# Design review: a minibinder against a Brevibacillus GNAT family acetyltransferase

The target is an acetyltransferase (GNAT) family protein from Brevibacillus.

Target sequence: MDVITTDHWDEVLWREAEPIYYAAFPEHGRKSKAIIRNMFQKQLCQLHLAKSEGEFVAMAITGTVEASRAIIIDYFAVRADLRSKGIGSVFLERLKEWAKADGDYTILLIEVEAEDTRTNAERAKFWEKAGFHSTEYVHKYIWVPEPYRAMYYQLDPKPISTKGEHLFSFITRFHRESFSKREQ

Starting binder: MKEVYEALAKLKKYIIKNNFTNDEIVEILDNALDEILAQLSSEADKEEAEEMVWQLKYYLTPAHGKRRL

Computed backbone of the complex, before any changes:
């Protein structure tokens, strides 16, 4: 598996990611192309494409927050026809390797729906098997009705705060910057 | 700030009932924020209004349920 990573807007790479992104996340569950392009222009994110046997099989969008030393996994998807074949696990291990490479980052973060449902438990199992830990803090957005919690994977063995409210604050800062107007 | 929340909640309902593109929604909300900020004097109130608006963009330019394996 080869992973192609860009921290700049690349229309060609985006067009390869787009079918995987749109198939995995309905319009009601994803940031728009315009928002993502603006995130690149603000230097807030990276696009990762997994390629296997000449085909793109998975995509991820990661984000960073100034001074946090955290990487947020905003979107992570395997191509719909290739799911449940271990591709997600291999791709996530490659993302962990990428995240460690510079030594600048200490932690990977994701948010997951906190409501106790079978679907949410199944999604959480993937991350748990990959070595992510759930946190106790349950965040409520102002308008989004679903409650969320952070899950984390520690990149650096040196301790950092893993209090859920603290970690979730990096996730909300990332979203705030993602949806803010361009600096003028 | 209850008045700002209630105004945004009405705007949310209007946007949901109409067939706006995500780019149009962002523009509507950014313009609404500019008008709200122009009427606020407290920096704490301005921060609260910005918080309400970015989270409304998050809700209306739908990004919930966004993790797929």
């Amino acid at each position: 598996m080869d992973v192609i990573t860009t921290d700049h807007w690349d229309e060609v790479l985006w067009r390869e990611a787009e079918p995987i992104y749109y198939a995995a996340f309905p319009e009601h569950g994803r940031k728009s192309k315009a928002i993502i392009r603006n995130m690149f222009q603000k230097q807030l994110c990276q696009l990762h494409l997994a390629k296997s046997e000449g085909e793109f099989v998975a995509m991820a969008i990661t984000g960073t927050v100034e001074a946090s030393r955290a990487i947020i996994i905003d979107y992570f998807a395997v191509r719909a026809d290739l799911r449940s074949k271990g591709i997600g696990s291999v791709f996530l291990e490659r993302l962990k390797e990428w995240a460690k490479a510079d030594g600048d980052y200490t932690i990977l973060l994701i948010e997951v729906e906190a409501e106790d449902t079978r679907t949410n438990a199944e999604r959480a199992k993937f991350w748990e098997k990959a070595g992510f830990h759930s946190t106790e803090y349950v965040h409520k957005y102002i308008w989004v009705p679903e409650p969320y919690r952070a899950m984390y994977y520690q990149l650096d063995p040196k301790p950092i705060s893993t209090k859920g409210e603290h970690l979730f604050s990096f996730i909300t800062r990332f979203h705030r910057e993602s949806f803010s107007k361009r600096e003028q | 700030m209850k008045e700002v929340y209630e105004a945004l909640a009405k705007l949310k309902k209007y946007i949901i009932k109409n067939n706006f593109t995500n780019d149009e929604i962002v523009e509507i909300l950014d313009n609404a924020l500019d008008e709200i900020l122009a009427q606020l004097s407290s920096e704490a109130d301005k921060e609260e209004a910005e918080e309400m608006v970015w989270q409304l963009k998050y809700y209306l330019t739908p990004a919930h349920g966004k993790r797929r394996l």

All structures and binding outcomes here come from computation, and none has been measured.

## The end of helix 3

The first candidate, p.Pro62Val/p.Gly65Phe, is expected to enhance affinity over the starting binder. Binder Pro62 lies against target His28 and Gly29 and shares a backbone hydrogen bond with Arg30; Val62 instead rests on target Lys31 and Phe179. In the binder's tail, Gly65 only brushes the target, and Phe65 does little more at His28. The pose shifts, bringing binder Asn22 onto target Glu27 while Ala9 and Lys12 leave target Trp143. Valine may suit the last turn of helix 3 better than proline, but the two changes are not separated. This candidate becomes the reference.

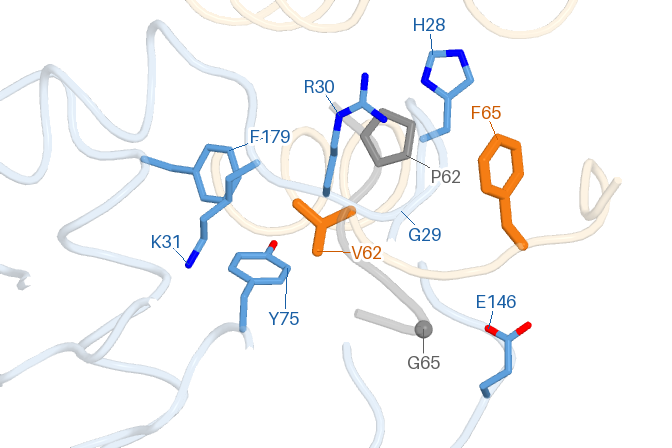
The p.Pro62Val/p.Gly65Phe changes near target His28 to Lys31 and Phe179, with old side chains gray, new ones orange and target residues blue. Throughout, dashed lines are the polar contacts of just the one model drawn; the text counts only contacts that most of the models share.

## Around target Trp143 and Phe179

With p.Lys12Met/p.Glu27Lys, the binder is predicted to bind more tightly. In helix 1, Lys12 hardly reaches target Trp143, whereas Met12 settles against it, and binder Ala9 returns to the same ring. A flexible, nonpolar side chain is a plausible partner for an indole. Binder position 27, in helix 2, has no lasting target contact before or after, though an indirect contribution remains possible. Both changes enter the reference.

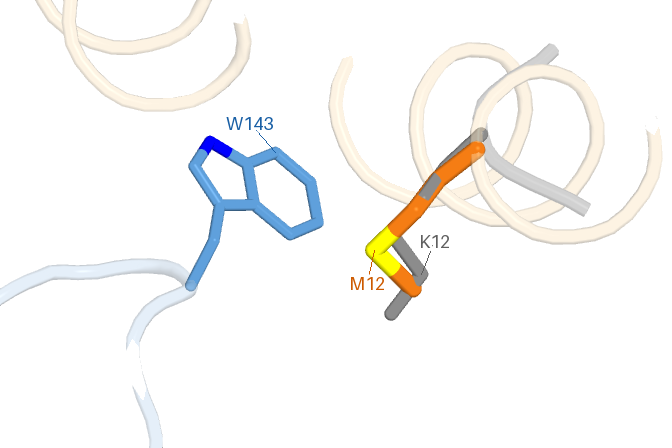
The p.Lys12Met change beside target Trp143.

The change p.Lys57Tyr is predicted to be severely damaging. Binder Lys57, in helix 3, both leans on target Phe179 and hydrogen-bonds to its backbone. Tyrosine keeps the packing but loses the bond, and new contacts from binder Trp54 and Gln55 to target Tyr141 do not compensate. This single change suggests that the reach and polar tip of lysine matter more here than an aromatic ring.

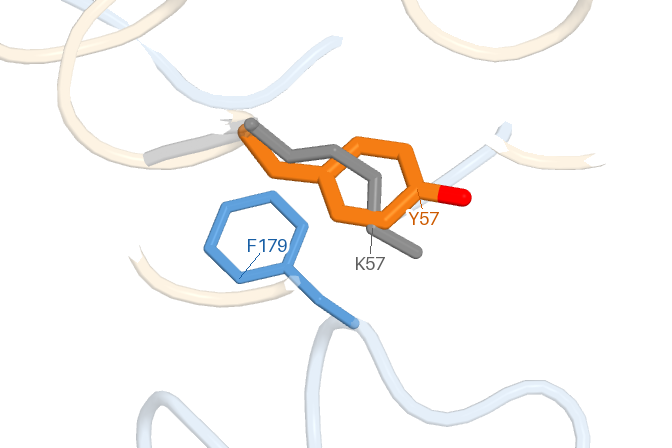
The p.Lys57Tyr change beside target Phe179.

On its own, p.Met12Arg is expected to reduce affinity. Arginine still lies on target Trp143, but binder Ala9 leaves that ring, Tyr58 leaves target Val144, and His64 loses its backbone bond to target His28. Together with the earlier lysine, this suggests that position 12 prefers an uncharged side chain. Met12 stays.

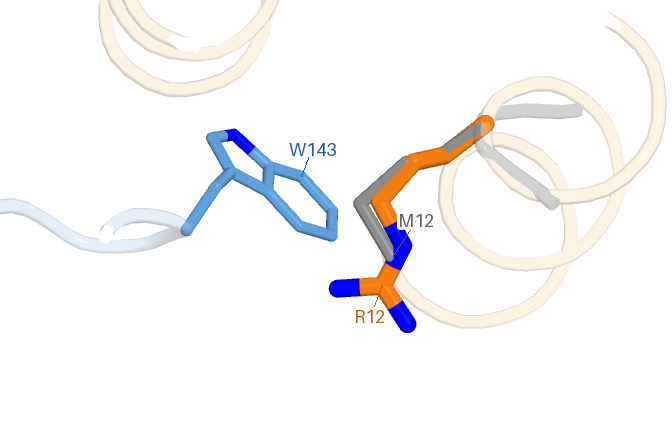
The p.Met12Arg change beside target Trp143.

The candidate p.Tyr59Met/p.Ala63Gly is predicted to bind far more weakly. Binder Tyr59, in helix 3, spans target Trp143, Val144 and Pro145, and methionine misses the proline. Gly63 lacks the methyl group with which Ala63 touches target Val144. Both changes thin the nonpolar cover on this loop, and glycine may also loosen the helix, so either could be responsible.

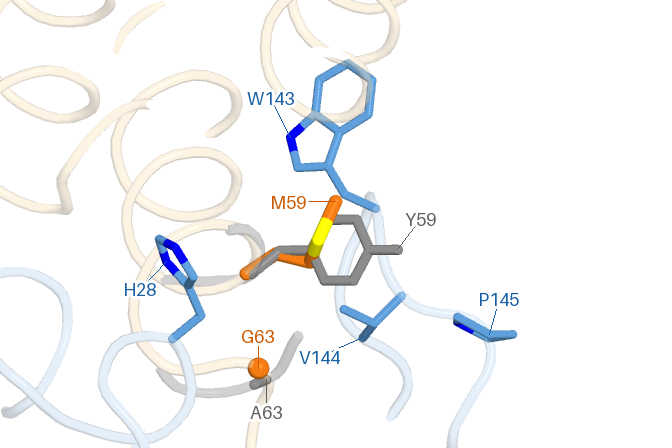
The p.Tyr59Met/p.Ala63Gly changes with target His28, Trp143, Val144 and Pro145.

## The target's His28 loop and the binder's helices

Next, p.His64Leu is predicted to be advantageous. At the end of helix 3, binder His64 meets target His28 through a hydrogen bond between backbones. Leucine preserves that bond and adds side-chain packing on His28, while binder Arg67 comes to rest on target Pro26. The likely benefit is extra nonpolar contact at no cost to the backbone pairing. Leu64 is carried forward into the reference.

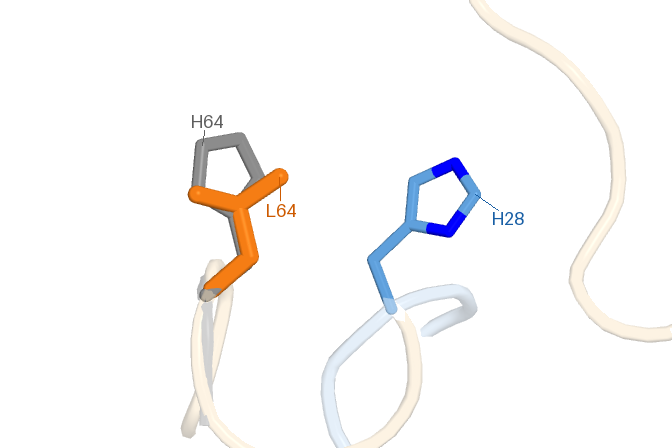
The p.His64Leu change beside target His28.

For p.Gln55Tyr/p.Thr61Ser, the prediction is a sharp fall in affinity. In the reference, binder Gln55 packs against target Ile142 and hydrogen-bonds to its backbone, while Thr61 pairs its backbone with target Gly29 and Arg30. The candidate has no reliable placement on the target, so its contacts cannot be read. Tyrosine may be unable to reproduce the glutamine's bond, but a cost from serine cannot be excluded.

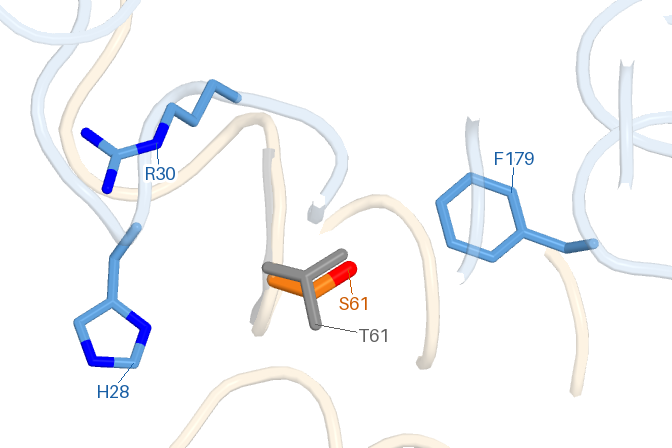
The p.Thr61Ser change with target His28, Arg30 and Phe179.

The pair p.Asn22Leu/p.Lys57Pro is predicted to be very harmful. Binder Asn22, in helix 2, hydrogen-bonds with target Glu27, His28 and Arg30, and leucine has no polar side-chain group to offer. Proline removes the Lys57 bond to target Phe179 and probably distorts helix 3. The modelled complex is too uncertain to show which matters more.

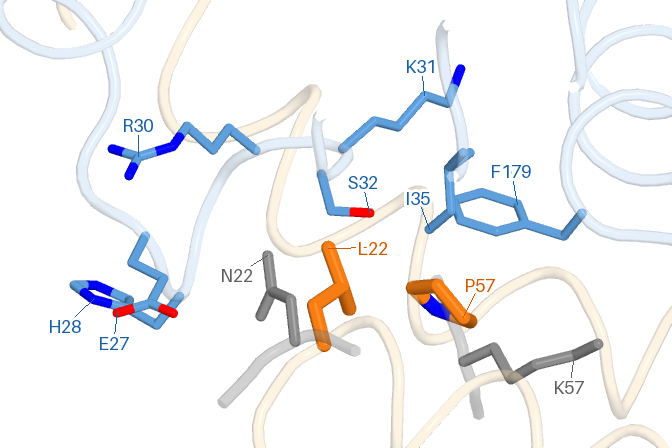
The p.Asn22Leu/p.Lys57Pro changes with target Glu27, His28, Arg30 and Phe179.

Much weaker binding is predicted for p.Leu8Tyr/p.Asp30Gln. Binder Leu8, in helix 1, sits on target Trp143, and binder Asp30, in helix 2, lies against target Lys181. No dependable pose emerges for the candidate. Tyrosine could crowd the residues around the indole, and glutamine removes a negative charge beside the lysine, but both explanations are conjecture.

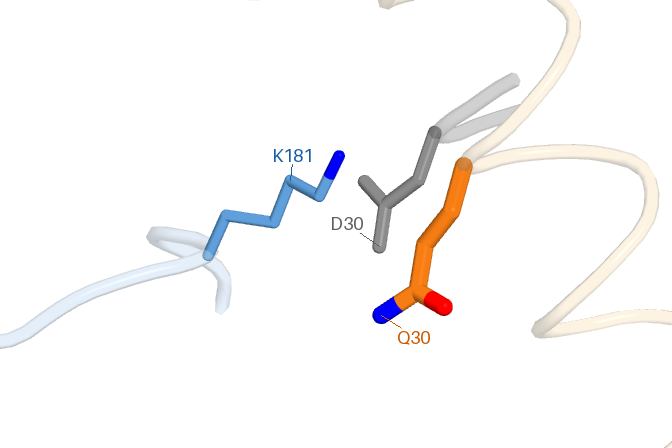
The p.Asp30Gln change, laid onto the reference pose, beside target Lys181.

The candidate p.Phe20Arg/p.Leu60Tyr is expected to reduce affinity greatly. Binder Phe20, in the loop before helix 2, bonds through its backbone to target His28, whereas Arg20 only grazes that residue. Position 60 in helix 3 makes marginal contact as either leucine or tyrosine. Binder Thr61 loses its backbone bond to target Gly29, and Val62 leaves target Lys31. Since neither original side chain does much at the interface, the changes may disturb the binder's own packing.

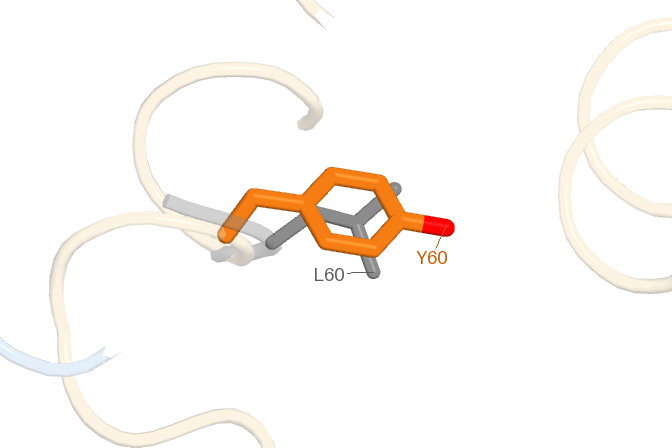
The p.Leu60Tyr change, with no target residue near enough to be drawn.

## The target's Ile142 to Pro145 loop and its flanks

Although chemically conservative, p.Gln55Asn/p.Leu56Val is predicted to be highly damaging. Asn55 still touches target Ile142 but no longer bonds to its backbone, probably because it is one methylene shorter. Val56, like Leu56, lies on target Trp143, though its branching is less suited to a helix. Nearby, binder Met52 loses its backbone bond to Trp143, Tyr58 its bond to target Glu111, and Tyr59 its contact with target Pro145. The fit along helix 3 appears sensitive to side-chain length and shape.

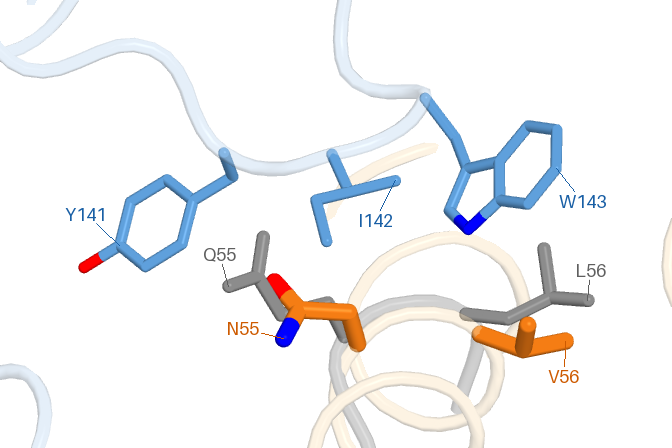
The p.Gln55Asn/p.Leu56Val changes with target Tyr141, Ile142 and Trp143.

With p.Phe20Asn/p.Ala63Ser, the binder is predicted to bind more weakly. Asn20 retains the backbone bond to target His28, and Ser63 stays on target Val144 while adding a hydrogen bond to target Tyr148. Only the contact between binder Arg67 and target Pro26 disappears, so the interface offers little explanation. Losing the phenyl ring or the helix-favoring alanine may cost more than the new bond returns.

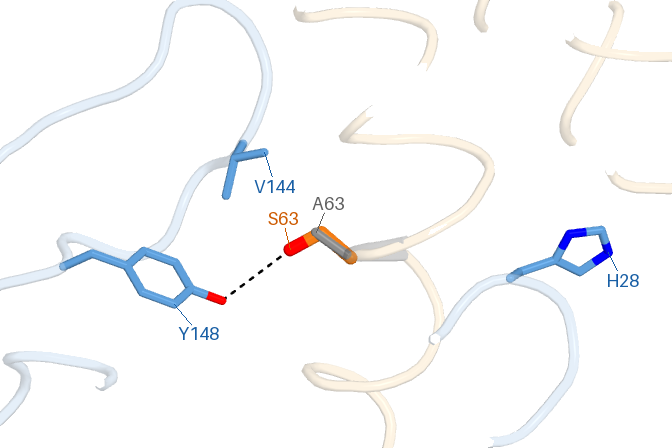
The p.Ala63Ser change with target His28, Val144 and Tyr148.

A large loss of affinity is expected from p.Leu56Lys/p.Tyr59Arg. Binder Leu56 and Tyr59 both cover target Trp143, with the tyrosine extending over Val144 and Pro145. The candidate cannot be positioned with confidence. Placing positive charges side by side on this nonpolar patch is probably unfavorable.

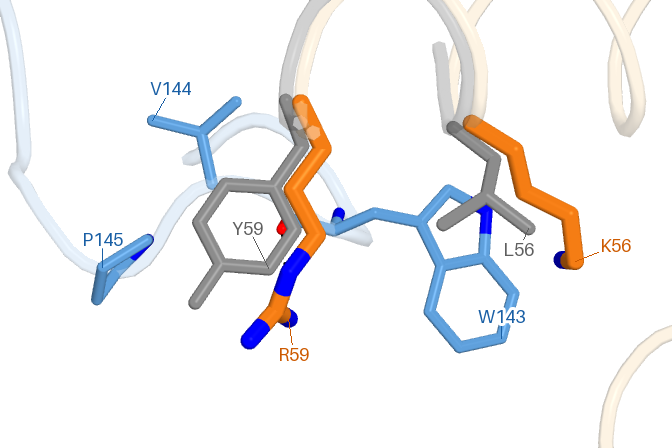
The p.Leu56Lys/p.Tyr59Arg changes with target Trp143, Val144 and Pro145.

The combination p.Tyr59Met/p.Lys66Arg is predicted to be harmful. Met59 again fails to reach target Pro145. In the binder's tail, Lys66 hydrogen-bonds to target Tyr148, while Arg66 only skims target Pro26, Glu113 and Glu115. The predicted loss is smaller than when Met59 accompanies Gly63, hinting that glycine adds a penalty, although the reference differs and Met59 is never tested alone.

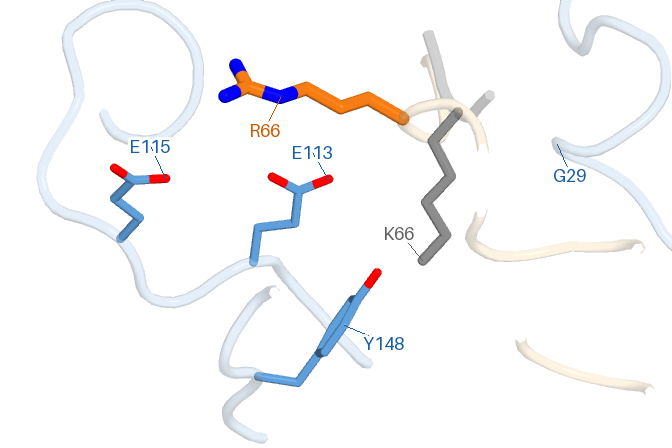
The p.Lys66Arg change with target Gly29, Glu113, Glu115 and Tyr148.

The candidate p.Asn22Lys/p.Leu56Met is predicted to bind much more weakly. Lys22 reaches the backbone of target Glu27 and Arg30 but lacks the asparagine's bond to His28. Binder Phe20 also loses its bond to His28, and Asp23 and Val26 leave target Ser32 and Ile35. Met56 remains on target Trp143. The lost contacts cluster around position 22, suggesting that the compact asparagine helps seat helix 2, though methionine may share the blame.

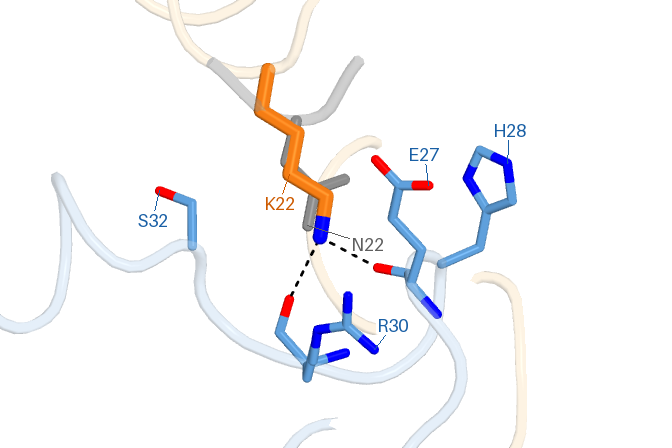
The p.Asn22Lys change with target Glu27, His28, Arg30 and Ser32.

## The resulting design

The best design carries p.Lys12Met/p.Glu27Lys/p.Pro62Val/p.His64Leu/p.Gly65Phe. It is predicted to bind far more tightly than the starting binder, with a confidently modelled interface.

Final binder: MKEVYEALAKLMKYIIKNNFTNDEIVKILDNALDEILAQLSSEADKEEAEEMVWQLKYYLTVALFKRRL

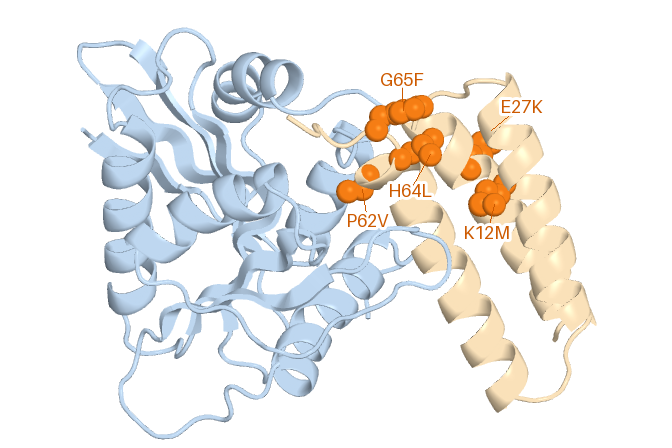
The whole final complex, with the target pale blue, the binder pale orange and side chains that differ from the start as orange spheres.

## What this target wants from a binder

The predictions favor nonpolar cover for target Trp143, supplied by binder Tyr5, Leu8, Ala9, Met12, Leu56 and Tyr59, with Tyr59 broad enough to reach target Pro145. At the target's His28 loop, they favor backbone pairing supported by Leu64 and a small polar residue, Asn22. Val62 and Phe65 are favored as a pair.

Long polar side chains appear to suit the target's exposed backbone: binder Gln55 for Ile142 and Lys57 for Phe179. Binder Trp54 and Tyr58 pack against the target helix bearing His175, while Glu51 and Asp34 form salt bridges with target Arg176 and Lys181, although these positions are untested.

The predictions argue against positive charge at Trp143, shortened side chains or glycine and proline within helix 3, and polar replacements for binder Phe20. Most of these cautions rest on paired changes; the clearest single-change evidence favors keeping Met12, Lys57 and Leu64.